# Shaping a nanobody against a putative Se/S carrier protein

The target is a putative Se/S carrier protein-like domain-containing protein from Actinomycetota, and the sequence here may be a single domain of it.

Target sequence: MREPTVPYVVYGFGSTHDALVGERTLLEADVTTVTIPTPKGIGGLCGISLRVPWLEGADADVALLRAGCRWTARIEMLDF

Starting nanobody: EVQLVESGGGLVQAGGSLRLSCVASGIISIRATLAWYRQPPGNERDWVATIFRGSTKYADSVKGRFTVSRDNAKNTLYLQMNSLEPEDTATYYCWDERRRIWGQGTLVTVSS

Backbone model:
Amino acid sequence: MREPTVPYVVYGFGSTHDALVGERTLLEADVTTVTIPTPKGIGGLCGISLRVPWLEGADADVALLRAGCRWTARIEMLDF
Amino acid sequence: EVQLVESGGGLVQAGGSLRLSCVASGIISIRATLAWYRQPPGNERDWVATIFRGSTKYADSVKGRFTVSRDNAKNTLYLQMNSLEPEDTATYYCWDERRRIWGQGTLVTVSS
Repeated sequence: MREPTVPYVVYGFGSTHDALVGERTLLEADVTTVTIPTPKGIGGLCGISLRVPWLEGADADVALLRAGCRWTARIEMLDF
Repeated sequence: EVQLVESGGGLVQAGGSLRLSCVASGIISIRATLAWYRQPPGNERDWVATIFRGSTKYADSVKGRFTVSRDNAKNTLYLQMNSLEPEDTATYYCWDERRRIWGQGTLVTVSS
């Protein structure tokens, strides 16, 4: 069964430092970014993650990669 | 300060169409991701559609029936709803992802 289509992408990081650098990177690139508690079911990550609207995900990917800001996980999800 | 106001809701028979509008009281950034959500009676709020610039994305339940669009000159977000079903009955809300603000909602009731 295919997973349902969802409105967000979430980036998880291995450390709080990396998550905060990622947050700054995305905000400086004018990507809509919300810091959220790391979703359940994504292991090996620090307790905070970055949520971005799915349609802004390509911009977020480019910004993070250009800054050398490596995510440990990238998942698509509903979030409220 | 920006406020969002939805309109266009009402009572419609199954198979019918409605066009919802969401008008902003101030300038909405062209970089803002805008969305429609709906809350069926007695249920949680569900995502319906998102628009960012010229790109759109839809929930599976509305694909092919609903179309989201925006008119930047009028600061207005639209939702064209076709082939309406009773399961589409809900209060519809517009959402600005960047400002994290909701509209007040407009009720759509689809009768059999």

The target's site combines a helix bearing Trp54, Leu55 and the acidic Glu56 and Asp59 with neighbouring Pro53 and loops that include Thr5 to Pro7, Asp30 and Thr32. Numbering runs sequentially along each chain and follows no antibody scheme.

All structures here, and all verdicts on whether a mutation helps or harms binding, are computed rather than measured. Each round mutates the baseline, the best design so far.

## Round 1

Problem: How does the nanobody fare with F52L and Y58M in its CDR2 loop, plus R100H in CDR3?

Solution: It ranks far worse, so the baseline stays. Binder Phe52 lies against target Leu55 and Glu56, while binder Tyr58 and Arg100 only graze the surface. The variant has no reliable pose. Losing the broad phenyl ring may matter, but the mutations cannot be separated.

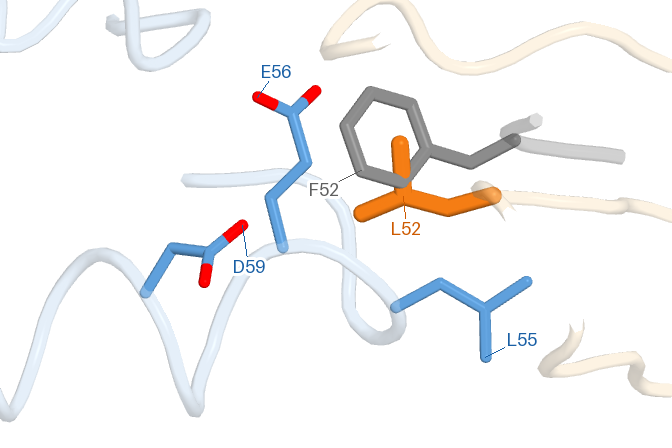
F52L beside target Leu55, Glu56 and Asp59, with the old side chain gray, the new one orange and target residues blue. These views use one predicted model apiece and draw its polar contacts as dashes; the text counts only contacts that most of the models share.

## Round 2

Problem: What does S55W in CDR2 do on its own?

Solution: It is predicted to weaken binding sharply and is dropped. Binder Ser55 rests against target Leu55, and with tryptophan the complex cannot be modelled confidently. Although leucine is a natural partner for a hydrophobic ring, there may be no room for one here.

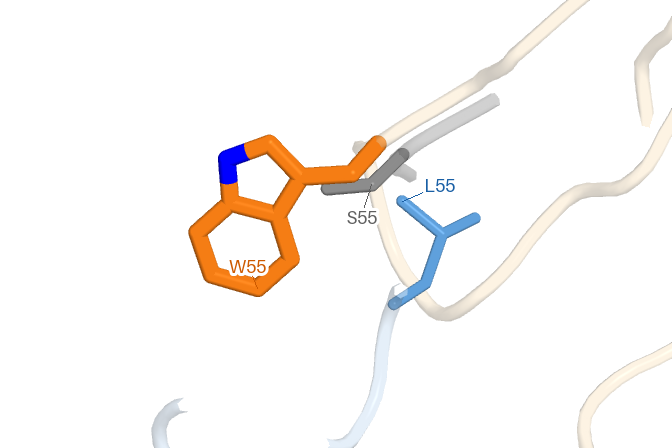
S55W next to target Leu55.

## Round 3

Problem: What follows from R98H and R100K, both in CDR3?

Solution: The pair is far inferior by the score and is discarded. Binder Arg98 forms a salt bridge with target Asp30 and hydrogen bonds to that residue's backbone and to target Thr32. Shorter, mostly neutral histidine may not reach these partners, though the variant's placement is uncertain and R100K may contribute.

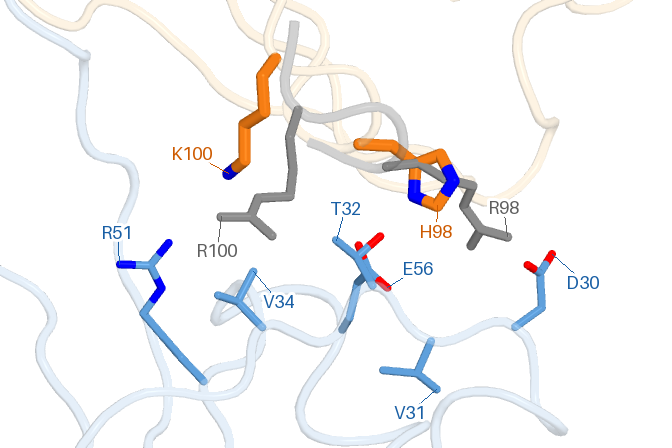
R98H and R100K with target Asp30, Thr32 and Val34.

## Round 4

Problem: How do T33S in CDR1 and E97M in CDR3 affect the design?

Solution: They are predicted to diminish binding greatly, and neither is kept. Binder Thr33 and Glu97 both touch target Pro53 and hydrogen bond to target Glu56 and Tyr8, respectively. No dependable pose emerges afterward. Serine lacks threonine's methyl group and methionine lacks glutamate's carboxylate, so either loss could be responsible.

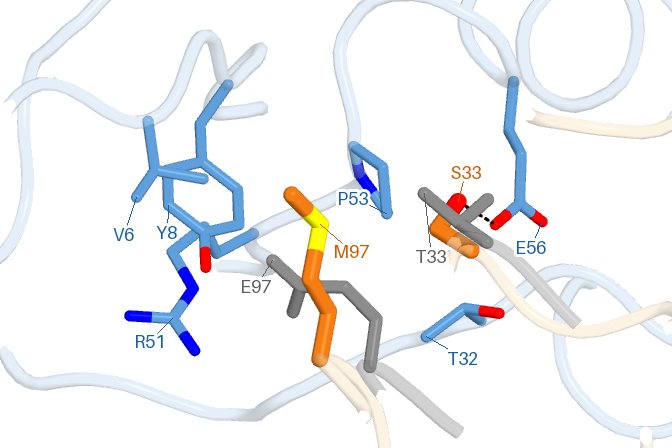
E97M and T33S among target Tyr8, Pro53 and Glu56.

## Round 5

Problem: Where does F52P alone, in CDR2, rank?

Solution: Far worse, leaving the baseline in place. Binder Phe52 covers target Leu55 and Glu56, whereas the proline variant finds no convincing position. Proline removes the aromatic face and constrains the backbone, either of which could unsettle this loop.

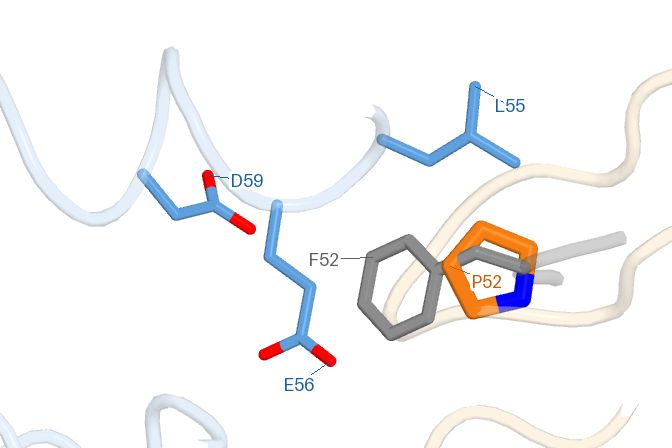
F52P near target Leu55, Glu56 and Asp59.

## Round 6

Problem: What happens with F52H in CDR2 and R100V in CDR3?

Solution: This pair is predicted to weaken binding severely and is set aside. Its contacts cannot be assigned with confidence. Histidine is aromatic, but smaller and more polar than phenylalanine, so it may cover target Leu55 poorly. Removing binder Arg100 may add to the cost.

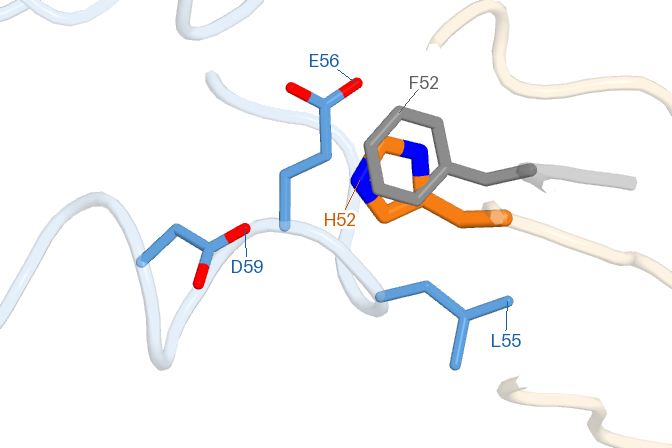
F52H with target Leu55, Glu56 and Asp59.

## Round 7

Problem: How do R31N and T33A in CDR1 combine with W95F in CDR3?

Solution: The result is much inferior by the score, so the baseline holds. Binder Arg31 forms salt bridges with target Asp30 and Asp59, which neutral asparagine cannot make. Alanine likewise lacks the hydroxyl that binder Thr33 offers target Glu56, while binder Trp95 only brushes target Tyr8. The polar losses are plausible causes, but no trustworthy pose confirms this.

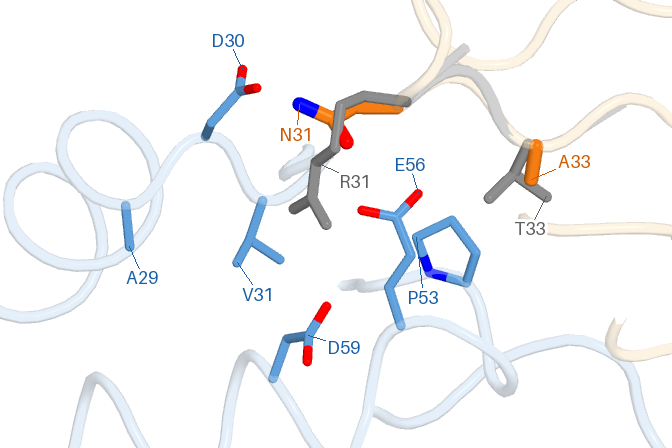
R31N and T33A, overlaid on the earlier design's pose, near target Asp30, Glu56 and Asp59.

## Round 8

Problem: What comes of changing CDR2 with S55P, T56I and Y58G?

Solution: The variant ranks far worse and is abandoned. Binder Ser55 contacts target Leu55, while binder Thr56 and Tyr58 hardly meet the target. These light contacts explain little, and the new pose is unresolved. Rigid proline and flexible glycine might reshape the loop.

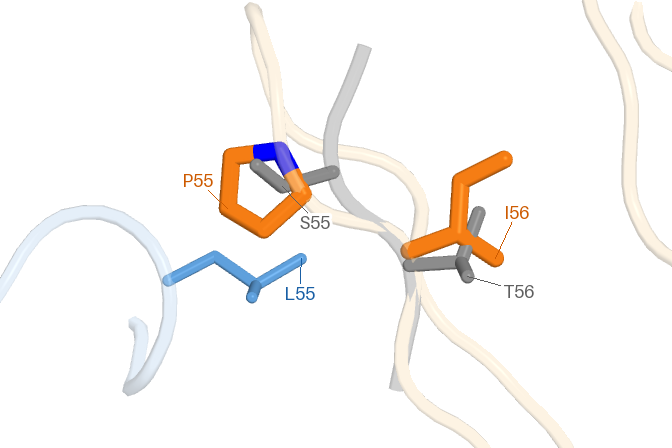
S55P and T56I, superimposed on the earlier design's pose, beside target Leu55.

## Round 9

Problem: What is the effect of T50V in CDR2?

Solution: It is predicted to strengthen binding and joins the baseline. Binder Thr50 touches target Leu55, and Val50 reaches target Val6 as well. Exchanging a hydroxyl for a methyl preserves size and probably suits these nonpolar neighbours.

The pose also shifts. Binder Tyr37 gains contact with target Pro4 and a hydrogen bond to the backbone of target Thr5. Meanwhile, binder Trp47 leaves target Thr5 and Val6, and binder Ser55 leaves target Leu55.

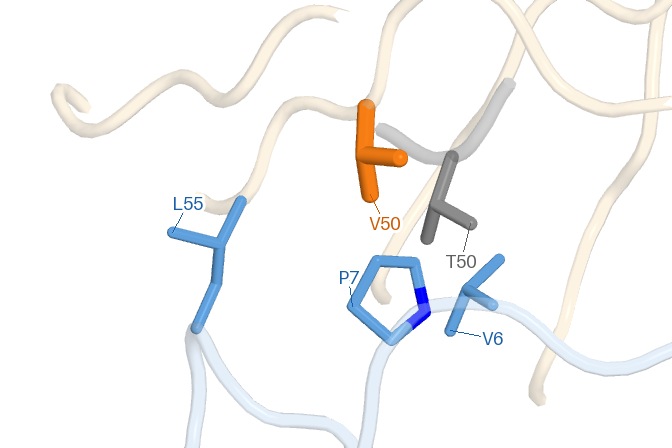
T50V with target Val6, Pro7 and Leu55.

## Round 10

Problem: How does this baseline respond to F52D in CDR2 and R100K in CDR3?

Solution: The mutations are predicted to diminish binding steeply and are rejected. Binder Arg100 now makes a salt bridge with target Glu3 and a hydrogen bond to the backbone of target Pro4, despite lying near positive target Arg51. The variant has no settled pose. Lysine may not reproduce those bonds, and binder Asp52 would bring negative charge toward target Glu56.

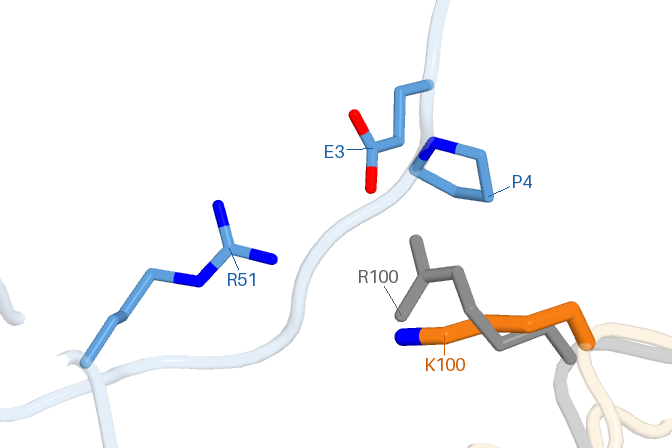
R100K, laid onto the earlier design's pose, with target Glu3, Pro4 and Arg51.

## Round 11

Problem: What do K57S in CDR2 and R100G in CDR3 produce?

Solution: A design far inferior by the score, which is not kept. Binder Lys57 lies along target Trp54 and Leu78, whereas serine merely skims target Leu55. Binder Gly100 holds no lasting contact, and binder Glu44 parts from target Arg2. Both shortened residues seem to lack the necessary reach.

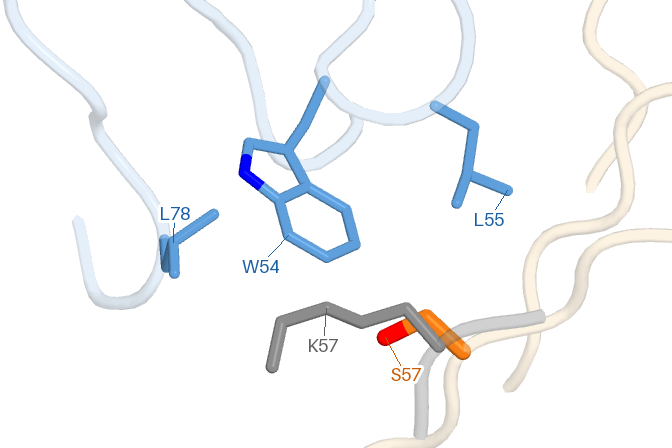
K57S near target Trp54, Leu55 and Leu78.

## Round 12

Problem: Where do T33Y in CDR1 and W95M in CDR3 leave the design?

Solution: It ranks much worse, and the baseline is unchanged. Binder Thr33 sits against target Pro53 and bonds to target Glu56, while binder Trp95 now rests on target Pro4. Tyrosine may crowd a spot suited to threonine, or methionine may cover proline less well, but the variant cannot be placed reliably.

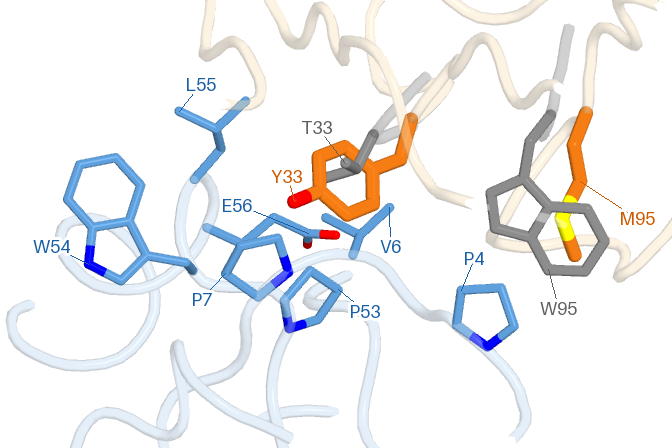
T33Y and W95M with target Pro4, Pro53 and Glu56.

## Round 13

Problem: What results from F52Y and K57Y, both in CDR2?

Solution: Together they are predicted to boost binding, and both carry forward. Binder Tyr52 preserves the ring's contact with target Leu55 and Glu56 and adds a hydrogen bond to target Asp59. Binder Tyr57 retains target Trp54 and Leu78 while extending to Pro7 and Leu55. Elsewhere, binder Arg98 gains a salt bridge with target Glu56. The added hydroxyl at 52 and wider coverage at 57 could both help, so neither gets sole credit.

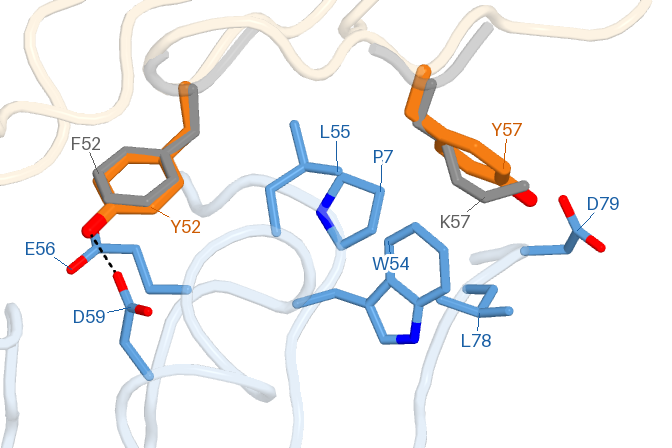
K57Y and F52Y among target Pro7, Trp54, Leu55, Glu56, Asp59 and Leu78.

## Round 14

Problem: How does Y52R in CDR2 fare alongside E97I and R98H in CDR3?

Solution: The combination is predicted to weaken binding greatly and is dropped. It removes binder Tyr52 from the target helix, binder Glu97's hydrogen bond to target Thr5, and binder Arg98's salt bridges with target Asp30 and Glu56. Arginine at 52 might seem suited to the acidic helix, yet no credible pose results, perhaps because so much is lost at once.

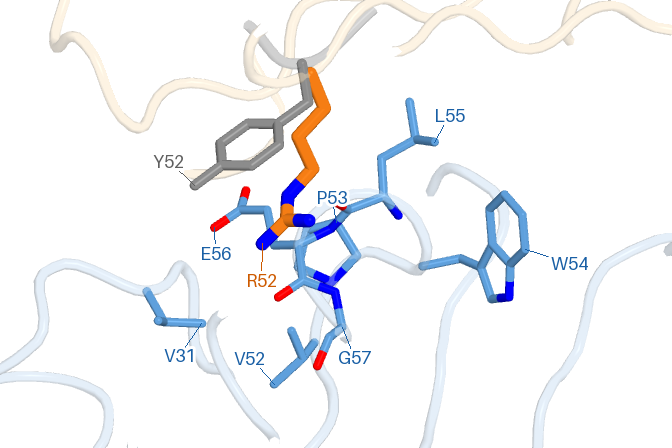
Y52R, overlaid on the earlier design's pose, near target Pro53, Leu55 and Glu56.

## Round 15

Problem: What does R100I in CDR3 do by itself?

Solution: It ranks far worse, so arginine stays. Binder Arg100 hydrogen bonds to the backbone of target Pro4, while isoleucine finds no steady partner. Binder Trp95 also loses target Pro4, and binder Glu97 its bond to target Thr5, although binder Tyr37 gains contacts. Arginine's long polar side chain apparently outweighs any repulsion from target Arg51.

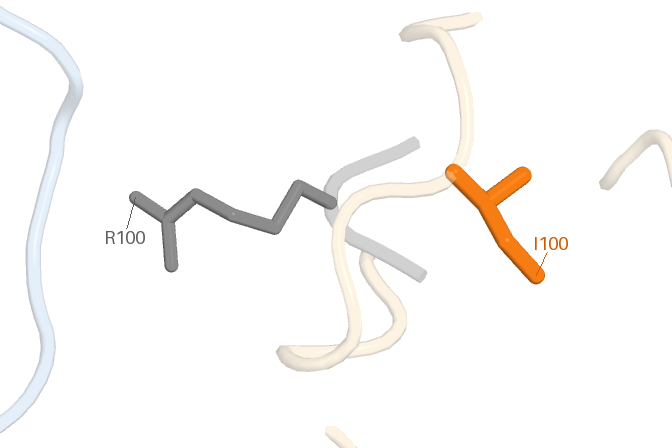
R100I with the old binder laid onto the new pose and no target residue close enough to draw.

## Round 16

Problem: What happens with Y57K in CDR2 plus W95R and R98Y in CDR3?

Solution: This design is superior by the score and becomes the baseline. Binder Arg95 trades tryptophan's contact with target Pro4 for a salt bridge with target Glu3. Binder Tyr98 gives up arginine's salt bridges but lies against target Asp30 and Thr32, hydrogen bonding to the former. Restored binder Lys57 keeps target Pro7, Trp54 and Leu55 but loses Leu78.

Binder Tyr37 moves its backbone hydrogen bond from target Thr5 to Val6, and binder Arg100 moves its own from target Pro4 to target Thr33. The new charge pair may help, though no mutation is isolated.

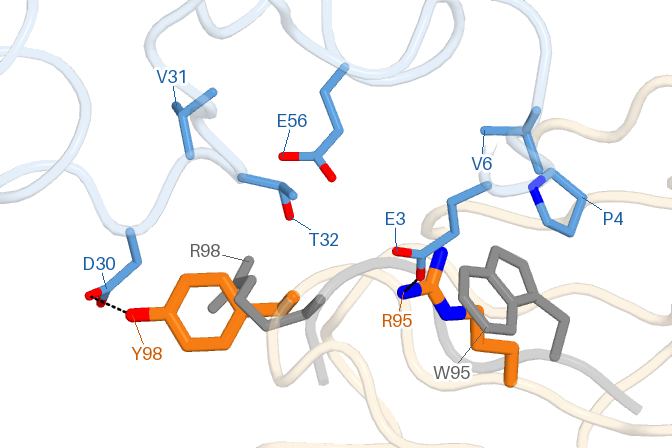
R98Y and W95R with target Glu3, Pro4, Asp30 and Thr32.

## Round 17

Problem: How do Y52Q in CDR2 and R100Y in CDR3 compare with the baseline?

Solution: They are predicted to diminish binding markedly, and neither is adopted. Binder Tyr52 spans target Leu55, Glu56 and Asp59, while binder Arg100 bonds to the backbone of target Thr33. The variant's arrangement is uncertain. Glutamine can hydrogen bond but lacks a ring, and replacing the arginine may also hurt.

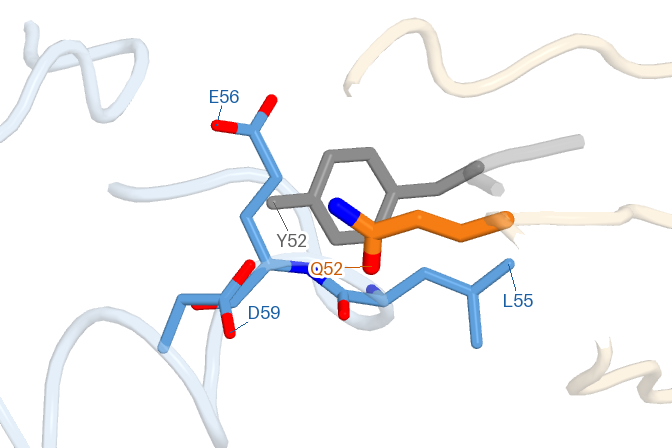
Y52Q beside target Leu55, Glu56 and Asp59.

## What this target wants from a binder

The best design comes from round 16. It carries T50V, F52Y, W95R and R98Y, ranks far better than the start, and has a confidently predicted interface.

Final sequence: EVQLVESGGGLVQAGGSLRLSCVASGIISIRATLAWYRQPPGNERDWVAVIYRGSTKYADSVKGRFTVSRDNAKNTLYLQMNSLEPEDTATYYCRDEYRRIWGQGTLVTVSS

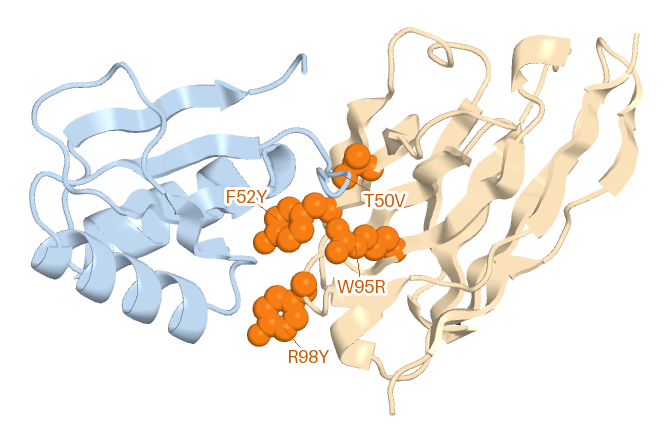
The whole final complex, with the target pale blue, the binder pale orange and side chains that differ from the start as orange spheres.

Around the target's helix, the predictions favor nonpolar contact bordered by polar partners. Binder position 50 suits a compact hydrophobic valine between target Val6 and Leu55. Position 52 suits a six-membered aromatic ring, with tyrosine also bonding to target Asp59, which pairs with binder Arg53. Position 57 accepts lysine or tyrosine, both long enough to lie along target Trp54, and binder Thr33 supplies a hydrogen bond to target Glu56.

Along the target's loops, they favor binder Arg95 opposite target Glu3, binder Tyr98 against target Asp30 and Thr32, and binder Arg100 reaching the target backbone. The binder's Glu97 and framework residues Tyr37, Arg45, Trp47 and Trp102 together cover the target from Pro4 to Pro7.

The clearest things to avoid, each tested alone, are proline at binder position 52, tryptophan at 55 and isoleucine at 100. More tentatively, because the evidence comes from combined mutations, the predictions disfavor the other replacements tried for the phenylalanine or tyrosine at 52, serine at 57, and changes to binder Thr33 or Glu97.